Designing a minibinder against a PadR transcription regulator

The target was the transcription regulator PadR N-terminal domain-containing protein.

Target sequence: MSIQVSSELLDGMVLALLKREDMYGYIITNRIAESVSISVSTMYPVLRRLTTAGLLETYDKPFQGRNRRYYRITVAGRMKLVEILKDWEQYKISLDEILYPKNEKHHTREGVK

Starting binder sequence: SDKRAERLIKAIREKEKELERIIKNSGEVSKGQFKQELIIAFDDLMFKFAEAMELLEEEPGNEQVQRLYRRFEKQERIIKSAIKAAQ

Folding the sequences together gives this model.
């Protein structure tokens, strides 16, 4: 398959999805599974950990006589996402310098401080 | 004590029974309603299994929790199959 996704990046992917709109667990899991090779059952412990850490919160939304559990990003979650995105940018730069040796690939994406 | 584990197991069994009822009664509702009820029940069950995984990390030798983990994998296969069948 592809390169494995670290725990921090997986957290970032969940937070980034929920920054755009509130979602329930099945949708979050399927959206992430479209991009990376992970099982549906792997994601629910991630959702719990992020909720317990205060980066997400849950609420019930009525649906046809039942309650559907939605996840919502918190202020702390948005701050954590900013941190993850900064770490990811630095990681990409560092990794690209090793993966693309100078004399084979001379292109550096512009604008990175 | 194991009171946390007992409460969790009871809650999981209740969610599993609800899932079984939805599947058993699938012919009584539209395919769209059936799929949504399965998804809601799946999310509820997986929410509880995530708590069980947390407890397993705290008590890795706990046989009750290890049994929950094995049931977790079985339940996931059953639900995913039922959802695919409902389109």
């Amino acid at each position: 398959m592809s390169i494995q996704v670290s725990s921090e990046l997986l957290d970032g992917m969940v937070l980034a999805l929920l920054k755009r709109e509130d979602m329930y667990g099945y949708i979050i899991t399927n959206r992430i599974a479209e991009s990376v090779s992970i099982s549906v059952s792997t994601m629910y412990p991630v959702l719990r950990r992020l909720t317990t850490a205060g980066l997400l919160e849950t609420y019930d939304k009525p649906f046809q006589g039942r309650n559907r559990r939605y996840y919502r990003i918190t202020v702390a979650g948005r701050m954590k996402l900013v941190e993850i995105l900064k770490d990811w940018e630095q990681y990409k730069i560092s990794l690209d310098e090793i993966l693309y040796p100078k004399n084979e690939k001379h292109h550096t994406r512009e604008g990175v401080k | 004590s194991d009171k946390r584990a007992e409460r969790l197991i009871k809650a999981i069994r209740e969610k599993e029974k609800e899932l079984e009822r939805i599947i058993k009664n699938s012919g009584e509702v539209s395919k769209g309603q059936f799929k949504q009820e399965l998804i809601i029940a799946f999310d509820d069950l997986m929410f509880k299994f995530a708590e069980a995984m947390e407890l397993l990390e705290e008590e890795p030798g706990n046989e009750q929790v290890q049994r929950l983990y094995r049931r977790f994998e079985k339940q996931e296969r059953i639900i995913k199959s039922a959802i695919k069948a409902a389109q």

All structures and binding effects described here were predicted by computation, not measured in experiments.

Step 1. Binder phenylalanine 42 was changed to glycine and isoleucine 83 to serine. Phe42, on helix 2, had rested against target Tyr26 and Val40, and Ile83, on helix 3, against the same tyrosine. The variant ranked far worse than the parent sequence. Neither new residue kept a stable contact, suggesting that nonpolar cover around target Tyr26 mattered, although the two edits could not be judged separately.

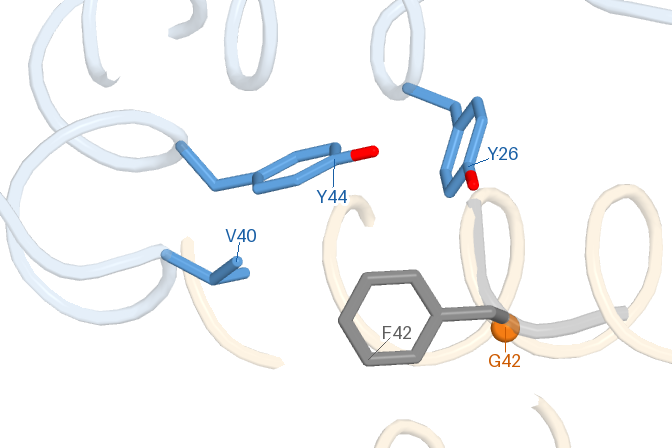
Binder phenylalanine 42 to glycine, with the old side chain in gray, the new residue in orange and target Tyr26, Val40 and Tyr44 in blue. Here and below, any dashes link polar atoms that lie close in one sampled model; the text goes by what most predictions agree on, which may be fewer bonds.

Step 2. The binder edits were isoleucine 39 to serine, on helix 2, and isoleucine 83 to alanine. Both isoleucines had touched target Tyr26, and Ile39 also met target Tyr24. The pair was predicted to be strongly deleterious. The binder could no longer be placed reliably, perhaps because such small side chains offered the aromatic rings too little hydrophobic surface.

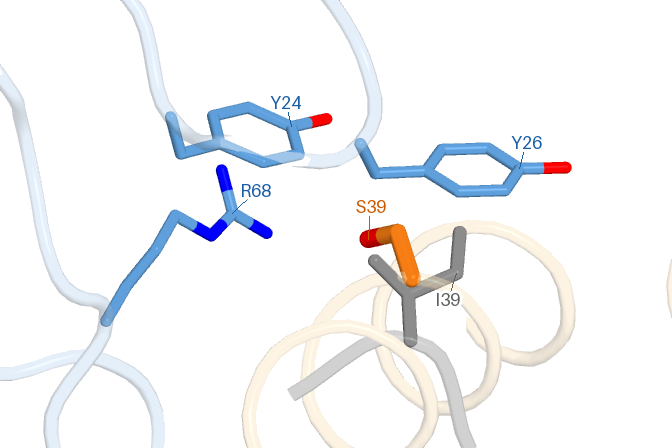
Binder isoleucine 39 to serine, beside target Tyr24, Tyr26 and Arg68.

Step 3. On binder helix 2, glutamine 36 went to leucine and glutamate 54 to aspartate. Gln36 had lain against target Phe63 and hydrogen-bonded to target Arg68, while Glu54 formed a salt bridge with target Arg48. The modelled interaction got weaker. Asp54 kept the bridge, and Leu36 touched target Phe63, Gln64 and Arg68. A leucine side chain cannot hydrogen-bond, so the lost polar link was the likelier cause.

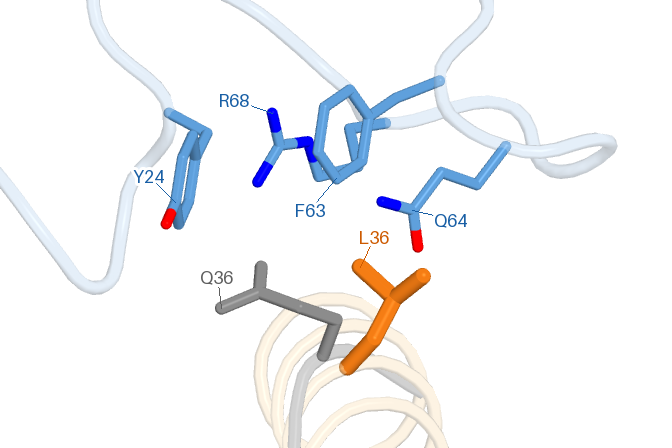
Binder glutamine 36 to leucine, with target Tyr24, Phe63, Gln64 and Arg68.

Step 4. Binder alanine 50 to proline was combined with glutamate 54 to aspartate. Ala50, on helix 2, had sat against target Tyr44, Pro45 and Arg48, the last being Glu54's charge partner. The predicted effect was neutral, and the parent sequence stayed. Pro50 kept alanine's neighbours and Asp54 the salt bridge, while other contacts came and went. Proline usually strains a helix, but its compact ring apparently fitted here.

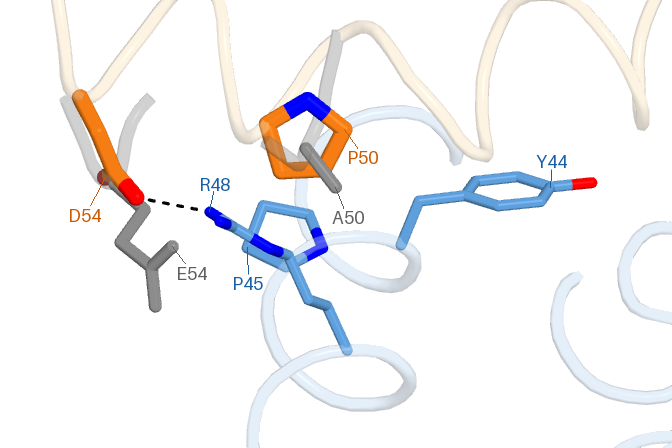
Binder alanine 50 to proline and glutamate 54 to aspartate, with target Tyr44, Pro45 and Arg48.

Step 5. This step changed binder methionine 46 to leucine and alanine 50 to serine. Both helix 2 residues had contacted target Tyr44, with Ala50 also reaching target Pro45 and Arg48. The modelled interface deteriorated sharply. The binder shifted, bringing Leu46 to target Gly25 and Val40 and Ser50 to target Arg69, and binder Gln36 lost its hydrogen bond. Branching at 46 or polarity at 50 may have spoiled the original fit.

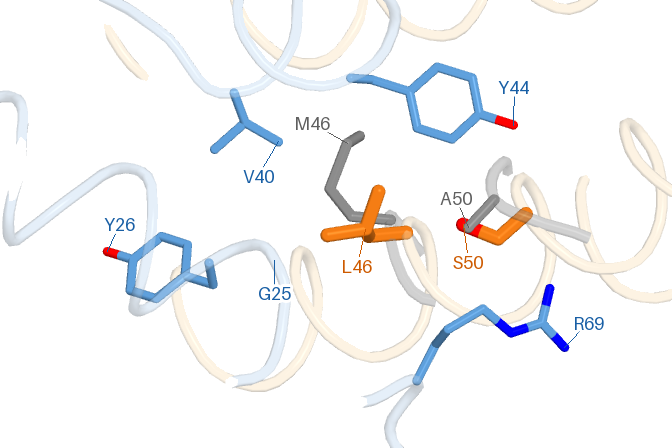
Binder methionine 46 to leucine and alanine 50 to serine, with the old binder overlaid on the new pose near target Gly25, Tyr26, Val40, Tyr44 and Arg69.

Step 6. Binder glutamine 33 went to tyrosine on helix 2, and glutamate 76 to threonine on helix 3. Gln33 had only grazed target Gln64, whereas Glu76 leaned on target Val40. The ranking hardly moved, and neither edit was kept. Tyr33 lay against target Gln64 and made a backbone hydrogen bond with it, while Thr76 had no lasting partner. Either the gains offset the loss, or neither position contributed much.

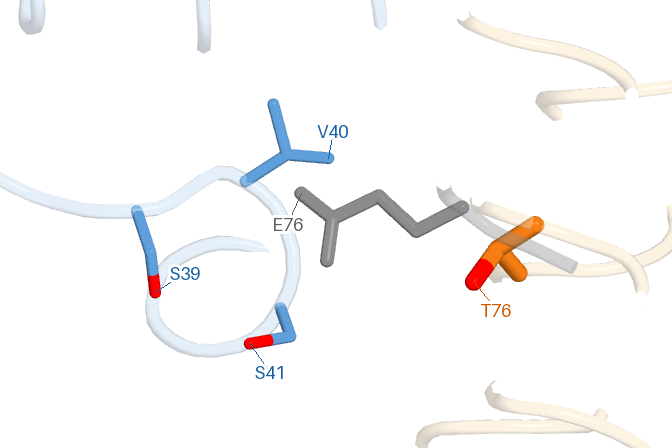
Binder glutamate 76 to threonine, near target Ser39, Val40 and Ser41.

Step 7. Binder glutamate 18 was changed to aspartate and isoleucine 79 to valine. Glu18, on helix 1, had formed a salt bridge with target Arg66; Ile79, on helix 3, had no consistent target contact. The variant ranked better and became the parent sequence. Asp18 kept the bridge and Val79 stayed off the interface, while binder Glu37 gained contact with target Arg66 and binder Phe72 with target Val40. The shorter side chains may have let the helices settle differently, but their own contacts did not explain the gain.

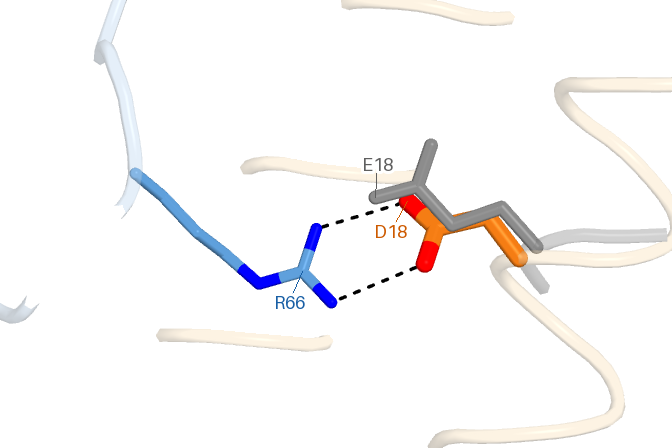
Binder glutamate 18 to aspartate, with target Arg66.

Step 8. The binder edits were methionine 46 to valine and, on helix 3, phenylalanine 72 to tyrosine. Met46 had touched target Val40 and Tyr44, and Phe72 target Val40 and Ser41. The modelled interaction became much weaker, and no dependable binding arrangement emerged. Valine may have been too short and branched to replace methionine, or the tyrosine hydroxyl may have been hard to accommodate.

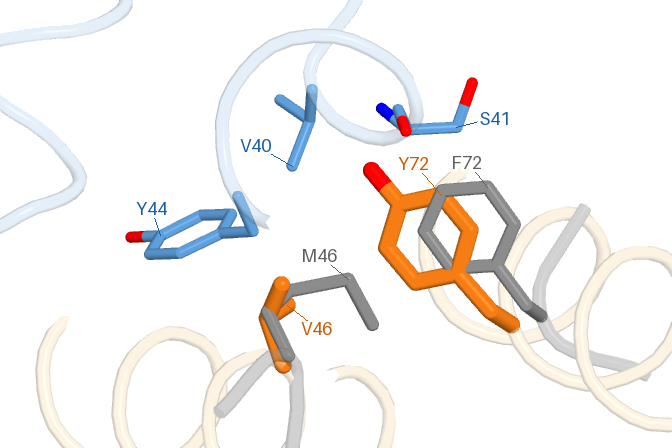
Binder methionine 46 to valine and phenylalanine 72 to tyrosine, with target Val40, Ser41 and Tyr44.

Step 9. On binder helix 2, glutamate 51 went to isoleucine and glutamate 54 to proline. Both had lain against target Arg48, with Glu54 supplying a salt bridge. Together the edits were predicted to be deleterious. Ile51 still touched the arginine, but Pro54 made no stable target contact. Removing negative charge beside the arginine was a plausible cost, and proline may also have distorted the helix.

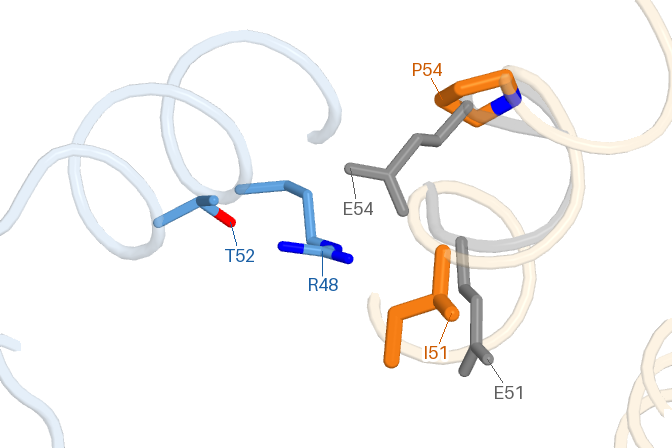
Binder glutamate 51 to isoleucine and glutamate 54 to proline, near target Arg48 and Thr52.

Step 10. Binder glutamine 36 to glutamate was paired with lysine 80 to arginine. Gln36 had engaged target Phe63 and Arg68, while Lys80, on helix 3, only brushed target Val40. The modelled interaction stayed about as strong, and the parent sequence was retained. Glu36 remained against target Phe63 and formed a salt bridge with target Arg68; Arg80 hydrogen-bonded to target Asn30. Such links compete with water, which may explain why they brought no clear advantage.

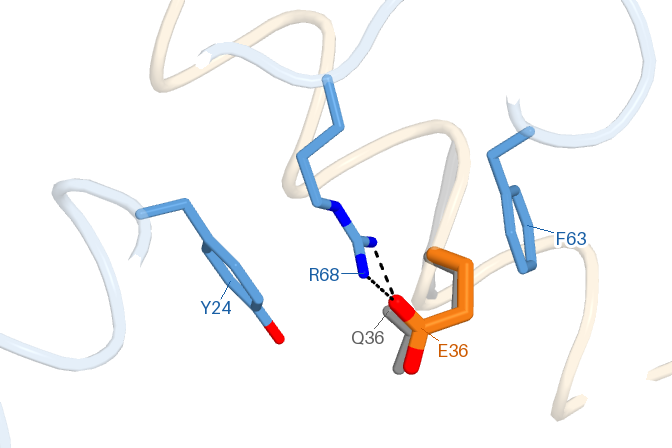
Binder glutamine 36 to glutamate, with target Tyr24, Phe63 and Arg68.

Step 11. Binder aspartate 43 was changed to phenylalanine and alanine 50 to leucine. Asp43, on helix 2, had hydrogen-bonded to the target's Gly25 and Tyr26 backbone and to its Tyr44; Ala50 had adjoined target Tyr44 and Arg48. This design ranked far worse, and its position on the target was uncertain. Aspartate suits the exposed backbone amides at the start of a helix, and phenylalanine cannot replace those bonds. That loss probably hurt, though the bulk of Leu50 may have contributed.

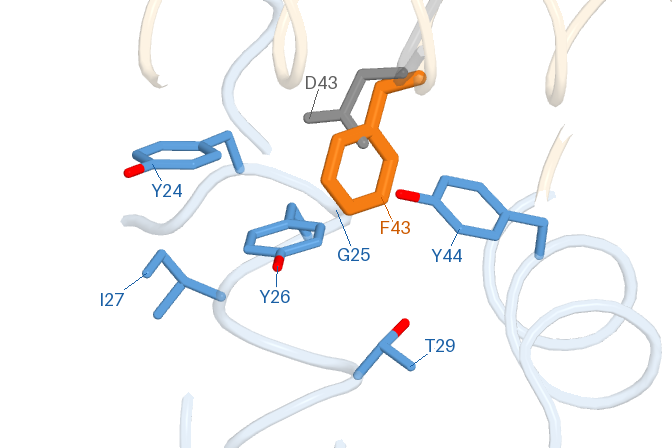
Binder aspartate 43 to phenylalanine, overlaid on the earlier design's pose near target Gly25, Tyr26 and Tyr44.

Step 12. On binder helix 2, phenylalanine 42 went to leucine and phenylalanine 47 to tyrosine. Phe42 had covered target Tyr26 and Val40, and Phe47 target Arg69. The modelled interface deteriorated. Both replacements kept those partners, but other contacts rearranged, with binder Asp43 no longer packed against target Gly25. The smaller leucine or the added hydroxyl may have altered the helix's seating.

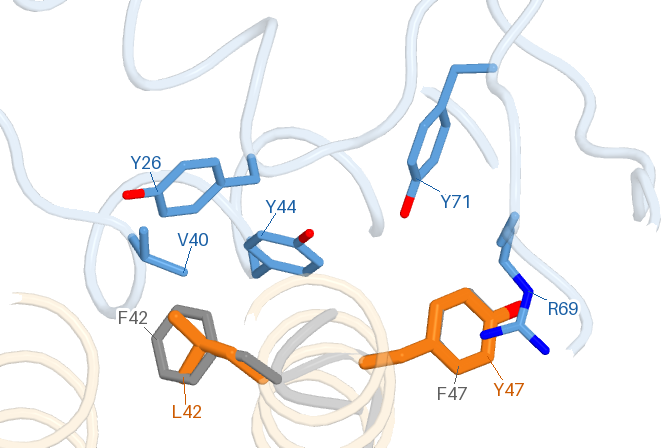
Binder phenylalanine 42 to leucine and phenylalanine 47 to tyrosine, with target Tyr26, Val40, Tyr44, Arg69 and Tyr71.

Step 13. This step changed binder arginine 4 to tyrosine and isoleucine 40 to tryptophan. Arg4, on helix 1, had been near the similarly charged target Arg48; Ile40, on helix 2, had nestled among target Phe63, Arg66 and Arg68. The result ranked worse. Tyr4 found no stable partner. Trp40 touched target Arg66 and hydrogen-bonded to the target Asn67 backbone but lost isoleucine's other neighbours, and binder Asp18 lost its salt bridge. A poorly fitting ring probably outweighed any relief of charge repulsion.

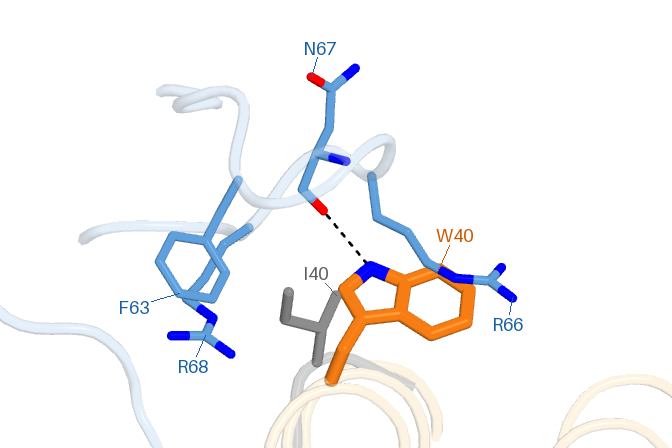
Binder isoleucine 40 to tryptophan, with target Phe63, Arg66, Asn67 and Arg68.

Step 14. On binder helix 3, phenylalanine 72 went to methionine and glutamate 76 to glycine. Both had touched target Val40, and Phe72 also target Ser41. The modelled interface improved, making this the new parent sequence. Met72 lay against target Ser41 and Pro45, while Gly76 scarcely reached target Val40. Binder Phe42 gained contact with target Tyr44, and binder Glu54 a hydrogen bond to target Thr52. Less bulk on helix 3 may have let helix 2 seat better, though neither edit could be credited alone.

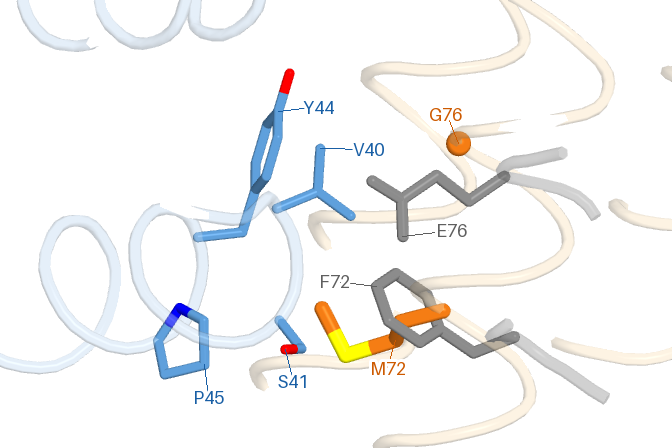
Binder phenylalanine 72 to methionine and glutamate 76 to glycine, with target Val40, Ser41, Tyr44 and Pro45.

Step 15. Binder phenylalanine 42 to serine was combined with methionine 46 to aspartate. Both original residues had contacted target Val40 and Tyr44, and Phe42 also target Tyr26. The prediction was strongly deleterious, with no trustworthy placement of the binder. Small polar side chains probably could not cover this hydrophobic patch, and burying aspartate's charge would have been costly.

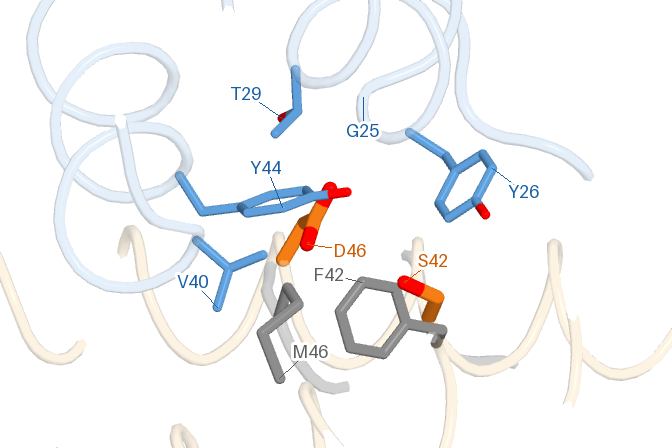
Binder phenylalanine 42 to serine and methionine 46 to aspartate, overlaid on the earlier design's pose near target Tyr26, Val40 and Tyr44.

Step 16. Binder methionine 46 was changed to tyrosine and glutamate 54 to leucine. Met46 had rested on target Val40 and Tyr44; Glu54 had bridged to target Arg48 and hydrogen-bonded to target Thr52. The modelled interaction weakened greatly. Tyr46 kept methionine's partners, while Leu54 touched target Arg48 and Arg49 without polar bonds. Binder Asp43 and Glu73 lost hydrogen bonds to the backbone of target Gly25 and Ser41, respectively. Both lost charge pairing and crowding by the ring were plausible causes.

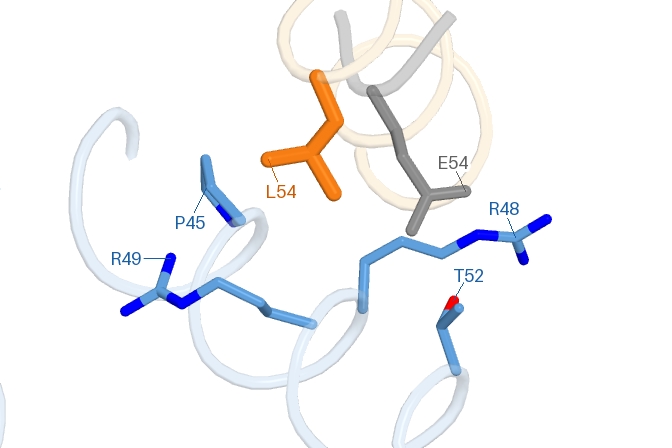
Binder glutamate 54 to leucine, with target Pro45, Arg48, Arg49 and Thr52.

The best design came from step 14 and ranked far better than the start. It carried glutamate 18 to aspartate, isoleucine 79 to valine, phenylalanine 72 to methionine and glutamate 76 to glycine, and its interface was predicted with confidence.

Final binder sequence: SDKRAERLIKAIREKEKDLERIIKNSGEVSKGQFKQELIIAFDDLMFKFAEAMELLEEEPGNEQVQRLYRRMEKQGRIVKSAIKAAQ

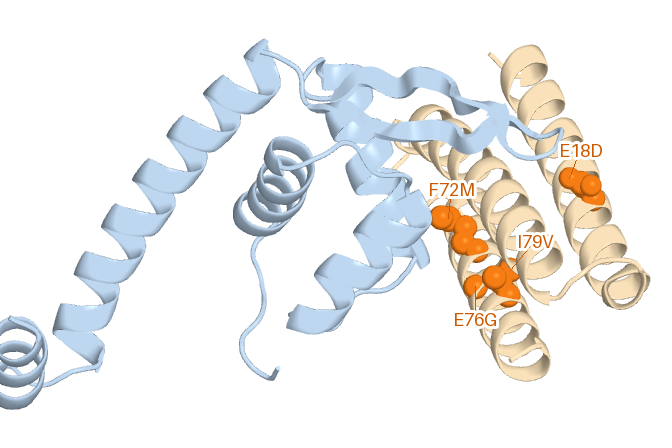
The final complex, with the target in pale blue, the binder in pale orange and side chains differing from the start as orange spheres.

Because edits came in pairs, the preferences at single positions remained inferences. The predictions favored an interface carried by binder helix 2, with hydrophobic Ile39, Phe42 and Met46 covering target Tyr24, Tyr26, Val40 and Tyr44, binder Asp43 bonding to the target backbone, and a compact alanine or proline at binder position 50. Around this core, they favored binder Ile40 against target Phe63, glutamine or glutamate at binder 36 for target Arg68, and acidic residues at binder 18 and 54 for target Arg66 and Arg48. Binder Asp44, never edited, joined Phe47 in engaging target Arg69. On binder helix 3, flexible Met72 together with small Gly76 was preferred.

The predictions disfavored designs that shrank the binder's hydrophobic core residues or made them polar, put bulky side chains at its positions 40, 43 or 50, or removed its acid at 54. Every variant replacing binder Met46 ranked far worse, so the predictions favored leaving that core intact and refining its edges.